Designing an antibody Fv against a mycolyltransferase from Mycobacteriaceae

Target sequence: MLSGAPTTVSAPGVGEVTLDGATAEAYQKAGGEAALGAPTAQPQQIGDGTAVAFTNGTIYSSPSTGAHVVRGEILRAYLAAGGPTGELGFPTGEQTESGGGPTVSGGGWTSPFQNGTVSWVNKGNGVFGATVSAK

Starting Fv, numbered sequentially along each chain: VH: QVQLQQPGAELVKPGASVKLSCKASGYTIIFGVMNWVKQRPGQGLEWIGNIITDLGEIHYNEKFKNKATLTVDTSSSTAYMQLSSLTSDDSAVYYCANRYGGLLYWGQGTLVTVSA VL: DIVMTQAAPSVPVTPGESVSISCRSSKSSVDDNVIILRYWFLQRPGQSPQLLIYRVSNRASGVPDRFSGSGSGTAFTLRISRVEAEDVGVYYCLQEEDFIFTFGAGTKLELK

All structures and binding outcomes described here were computed, and none was measured.

1. Heavy Thr28→Ser was predicted to improve binding, and this variant became the reference. The CDR-H1 residue kept its backbone hydrogen bond to target Gln44 but lost the side-chain one, and heavy Gly101 lost its bond to target Thr85. These losses did not explain the gain.

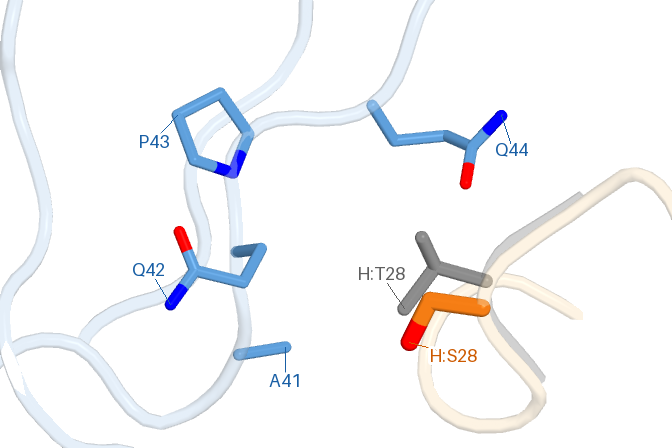
Heavy Thr28→Ser, with the old side chain in gray, the new one in orange and target Ala41, Gln42, Pro43 and Gln44 in blue. Here and below, any dashes link polar atoms that lie close in one sampled model; some don't hold up in repeat predictions, and the text doesn't count them.

2. Light Ile35→Thr was predicted to impair binding. In CDR-L1, isoleucine had rested against target Ala81, Glu87 and Val132, whereas the smaller, more polar threonine reached only Ala81. Reduced nonpolar contact may have mattered, though heavy Tyr100 and Gly102 also lost hydrogen bonds to the target.

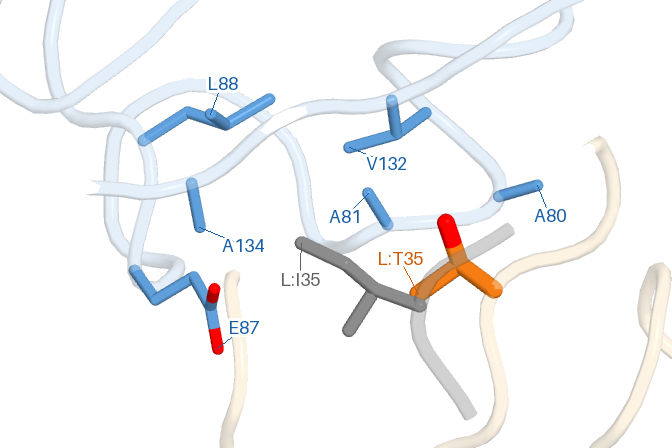
Light Ile35→Thr near target Ala81, Glu87 and Val132.

3. Together, heavy Ser28→Phe, Gly101→Asn and Gly102→Leu were predicted to impair binding severely. In CDR-H3, Asn101 gained a hydrogen bond to the backbone of target Thr85, but heavy positions 28 and 102 gave up backbone bonds to target Gln44, Gly82 and Thr85. No single substitution could be blamed.

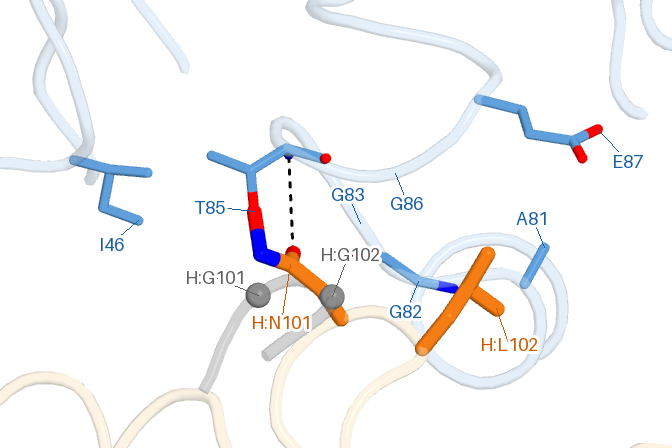
Heavy Gly101→Asn and Gly102→Leu near target Gly82, Thr85 and Glu87.

4. Heavy Arg99→His greatly impaired predicted binding. Arginine had reached from CDR-H3 to hydrogen-bond with the backbone of target Leu79. Histidine, probably too short to do so, only grazed target Ala80 and Gly82, and heavy Tyr100 also lost its hold on target Gln44.

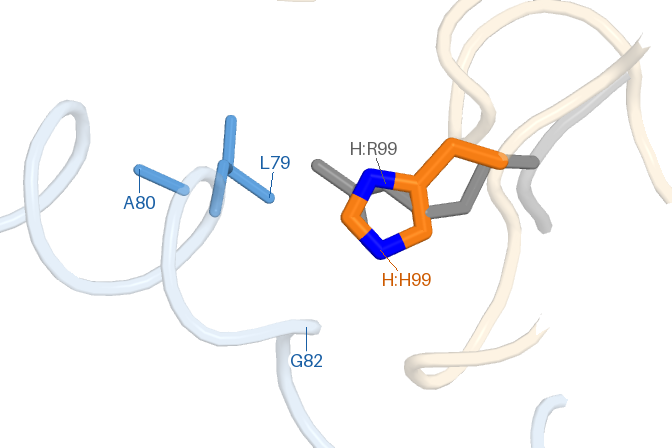
Heavy Arg99→His beside target Leu79, Ala80 and Gly82.

5. A variant combining heavy Gly26→Ala with light Val34→Asp and Phe99→Ile was predicted to impair binding sharply. The CDR-L3 phenylalanine had covered Arg76, Leu79 and Ala80 on the target helix, while isoleucine retained only Ala80. Losing the ring was a plausible cause, although the other substitutions also removed faint contacts.

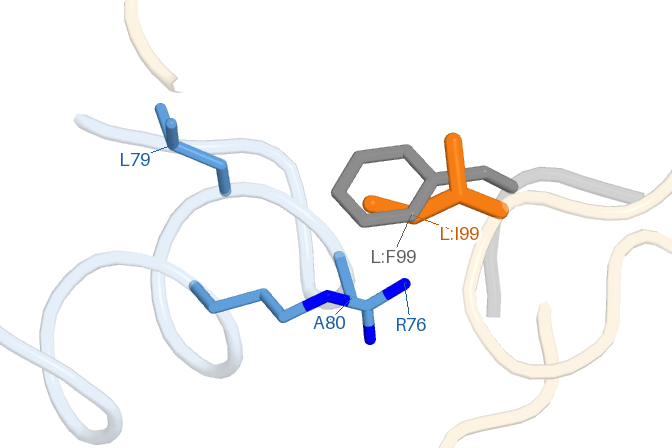
Light Phe99→Ile beside target Arg76, Leu79 and Ala80.

6. On its own, light Phe99→Met was predicted to impair binding. Methionine stayed against target Arg76 and Ala80 but missed Leu79, and the hydrogen bonding of CDR-H3 shifted. A flexible hydrophobic chain apparently could not replace the broad face of the ring.

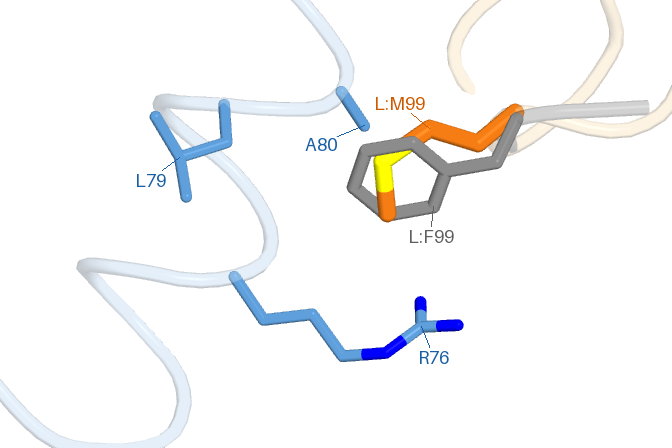
Light Phe99→Met beside target Arg76, Leu79 and Ala80.

7. Heavy Asp54→Trp with light Asp32→Ser and Ile35→Met strongly impaired modelled binding. In CDR-H2, tryptophan traded a hydrogen bond to target Thr58 for contact with target Leu75 and Leu79. Neighbouring heavy Leu55 lost those same leucines, suggesting that the bulky ring displaced it. Light Met35 also lacked isoleucine's contact with target Glu87, so the cause was not isolated.

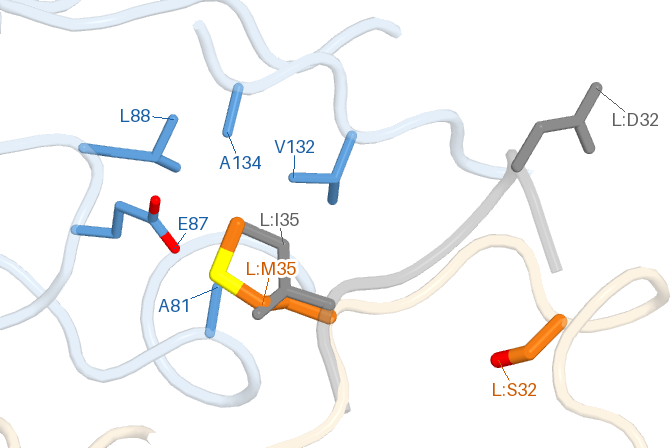
Light Ile35→Met and Asp32→Ser near target Ala81, Glu87 and Val132.

8. Heavy Asp54→Tyr was predicted to improve binding and was carried into the reference. Like aspartate, tyrosine hydrogen-bonded to target Thr58, but it also lay against target Ala53 and Leu75 and bonded to the backbone of target Phe54 and Gly57. A ring tipped with a hydroxyl seemed to suit this partly nonpolar patch better than a short, charged group.

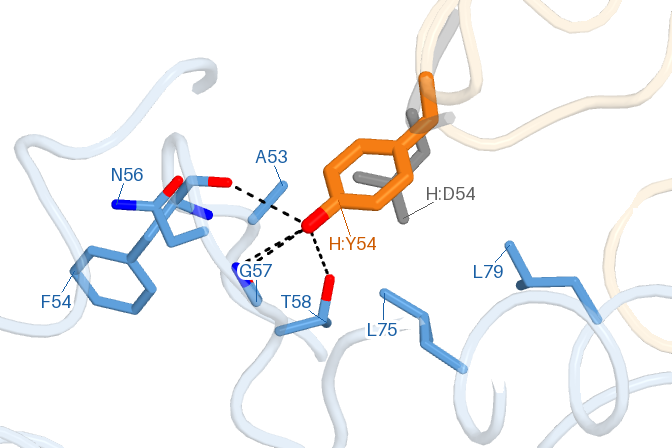
Heavy Asp54→Tyr among target Ala53, Phe54, Gly57, Thr58 and Leu75.

9. Heavy Tyr54→Leu and Gly102→Leu, together with light Val34→Leu, were predicted to improve binding, giving a new reference. Heavy Leu54 kept only the contact with target Leu75. Heavy Leu102 exchanged glycine's backbone hydrogen bonds for packing against target Gly82 and Gly86. Light Leu34 reached target Glu87, Val132 and Ala134, where valine had merely brushed Val132, and light Arg55 gained a salt bridge to target Glu87. The added contacts may have outweighed the lost bonds, but the credit belonged to the whole set.

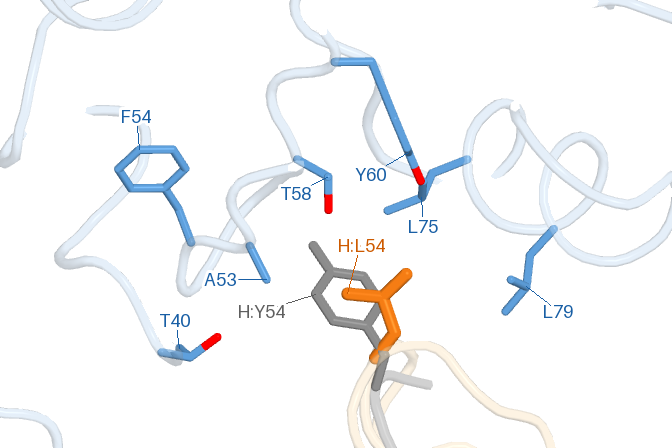
Heavy Tyr54→Leu among target Ala53, Thr58, Leu75 and Leu79.

10. Heavy Glu57→Ala with light Leu34→Lys and Arg55→Lys left predicted binding about the same, so the reference stood. Heavy Ala57 lost the salt bridge to target Arg76, and light Lys34 made no lasting contact, while light Lys55 preserved the CDR-L2 bridge to target Glu87. The contacts did not explain why the losses cost so little.

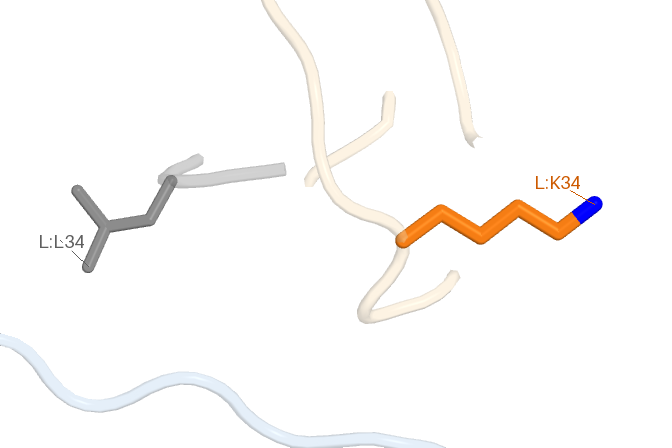
Light Leu34→Lys, with the old binder laid onto the new pose and no target residue close enough to draw.

11. Heavy Tyr27→Arg, Phe31→Trp and Leu54→Phe were predicted to impair binding greatly. Each added contact: heavy Arg27 leaned on target Gln44, heavy Trp31 hydrogen-bonded to it, and heavy Phe54 spread across target Ala53, Thr58, Leu75 and Leu79. However, heavy Ser28 lost its backbone bond to target Gln44, perhaps because CDR-H1 was seated less well.

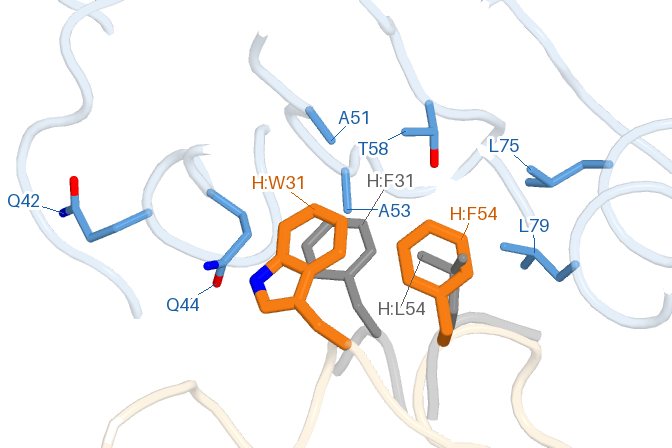
Heavy Phe31→Trp and Leu54→Phe near target Gln44, Ala53, Thr58 and Leu75.

12. With light Phe99→Gly, predicted binding was severely impaired. Removing the side chain erased its contacts with target Arg76, Leu79 and Ala80, and heavy-chain contacts shifted as well. Alongside the methionine result, this suggested that the ring helped anchor the Fv on the helix.

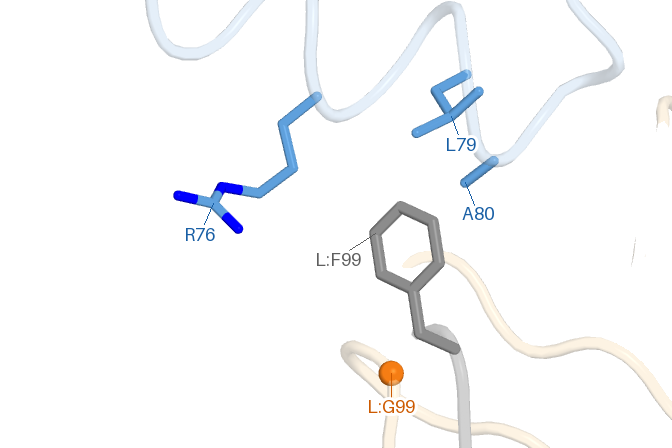
Light Phe99→Gly beside target Arg76, Leu79 and Ala80.

13. The combination of heavy Ser28→Arg, Phe31→Ser and Gly101→Ala was predicted to impair binding strongly. Heavy Ser31 hydrogen-bonded to target Gln44 but gave up the ring's coverage of target Gln44, Ala51 and Ala53, and heavy Arg28 lost the backbone bond to that glutamine. New contact between heavy Ala101 and target Thr85 apparently could not compensate.

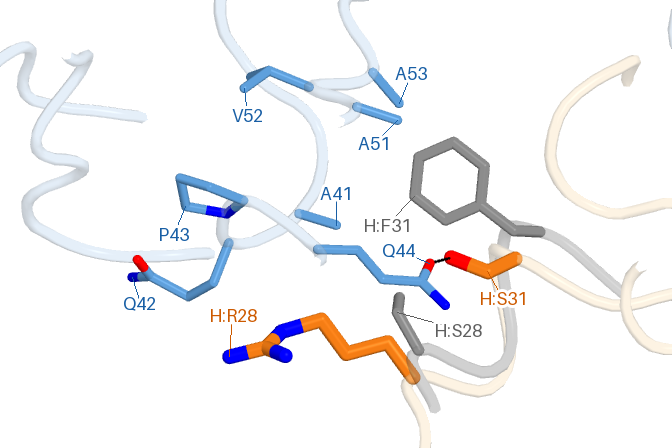
Heavy Phe31→Ser and Ser28→Arg near target Gln44, Ala51 and Ala53.

14. Light Ile35→Thr, now made on the newer reference, left predicted binding essentially unchanged and was not kept. Threonine held target Ala80 and Ala81 but lost Val132. The same substitution had been unfavorable in variant 2, and light Leu34, now also covering target Val132, may have cushioned the loss.

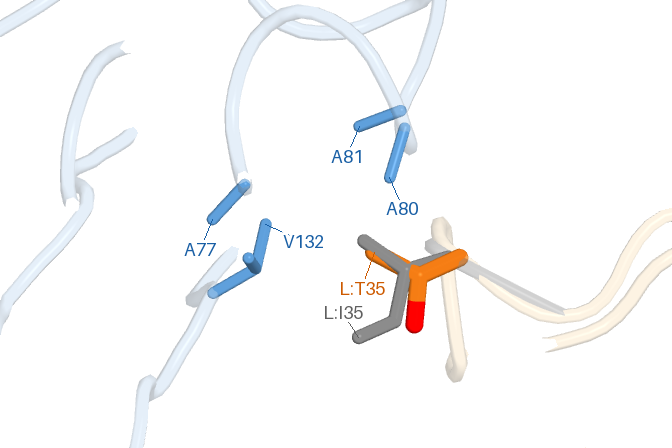
Light Ile35→Thr near target Ala77, Ala80, Ala81 and Val132.

15. Light Ile35→Val made little difference to predicted binding, and the reference stayed. Valine is one carbon smaller but still branched and hydrophobic, and it preserved the contacts with target Ala80, Ala81 and Val132.

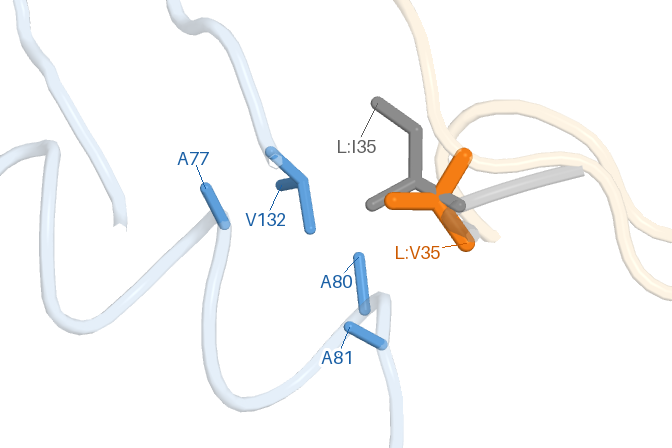
Light Ile35→Val near target Ala77, Ala80, Ala81 and Val132.

16. Light Asp32→Asn was predicted to be roughly neutral and was not adopted. Aspartate had made no stable contact, and asparagine only skimmed target Ala130 and Val132, so the charge probably mattered little at this edge of the interface.

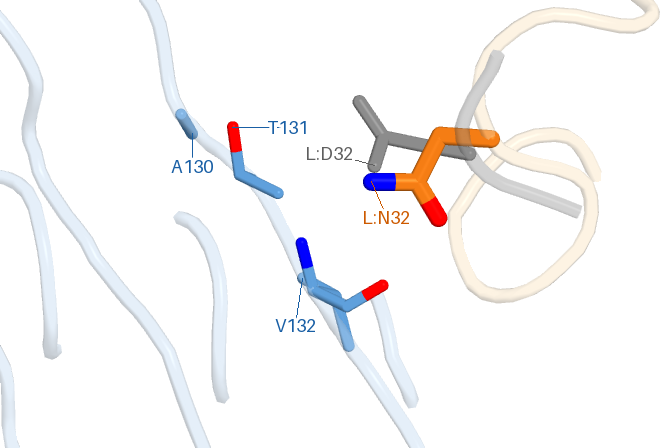
Light Asp32→Asn near target Ala130, Thr131 and Val132.

17. Heavy Arg99→Glu and Gly101→Glu with light Ile35→Val were predicted to impair binding. Heavy Glu101 gained contact with target Ile46 and Thr85 and a hydrogen bond to the target Gly47 backbone. However, heavy Glu99 lost the bond to target Leu79, and light Arg55 lost its salt bridge. Since the valine alone had been neutral, the glutamates were the likelier cause.

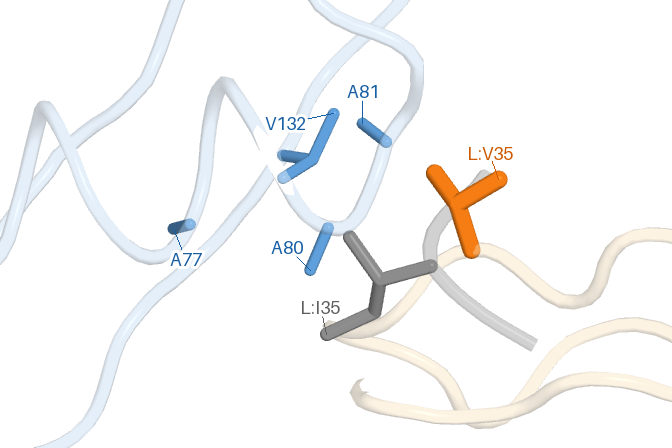
Light Ile35→Val near target Ala77, Ala80, Ala81 and Val132.

The best design was variant 9, which carried heavy Thr28→Ser, Asp54→Leu and Gly102→Leu and light Val34→Leu. It was predicted to bind far better than the starting Fv, with a confidently modelled interface.

Final sequence: VH: QVQLQQPGAELVKPGASVKLSCKASGYSIIFGVMNWVKQRPGQGLEWIGNIITLLGEIHYNEKFKNKATLTVDTSSSTAYMQLSSLTSDDSAVYYCANRYGLLLYWGQGTLVTVSA VL: DIVMTQAAPSVPVTPGESVSISCRSSKSSVDDNLIILRYWFLQRPGQSPQLLIYRVSNRASGVPDRFSGSGSGTAFTLRISRVEAEDVGVYYCLQEEDFIFTFGAGTKLELK

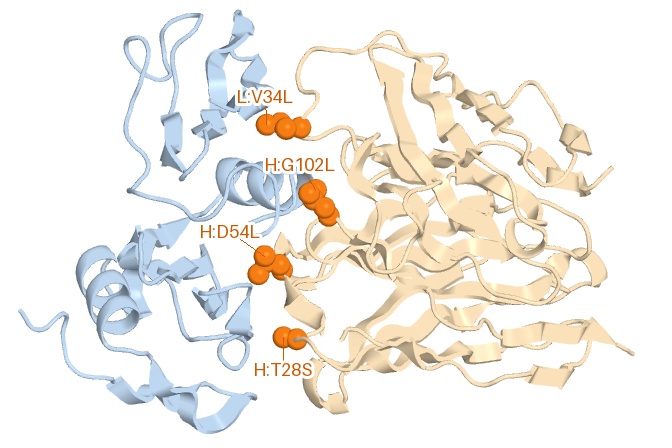
The final complex, with the target in pale blue, the binder in pale orange and side chains that differ from the start as orange spheres.

Overall, the predictions favored hydrophobic coverage of the target helix from Leu75 to Ala81. The clearest preferences were for an aromatic ring at light 99 and for arginine at heavy 99, long enough to reach the target Leu79 backbone. Heavy Leu55 lay along the same helix, and tyrosine or leucine served at heavy 54. On the target strands, the favored designs kept heavy Phe31 over Ala51 and Ala53, with a small residue at heavy 28 whose backbone bonded to target Gln44.

Leucines at heavy 102 and light 34 extended the packing toward target Gly86 and Val132, although they were favored only as part of a set. With them present, light 35 accepted isoleucine, valine or threonine. Salt bridges joined light Asp98 to target Arg76 and a basic residue at light 55 to target Glu87, while the one from heavy Glu57 appeared dispensable in one combination.

The predictions argued against removing the ring at light 99 or shortening heavy 99. Combinations with bulky residues at heavy 28, replacements for heavy Phe31, or tryptophan or phenylalanine at heavy 54 also fared poorly, even when they added contacts.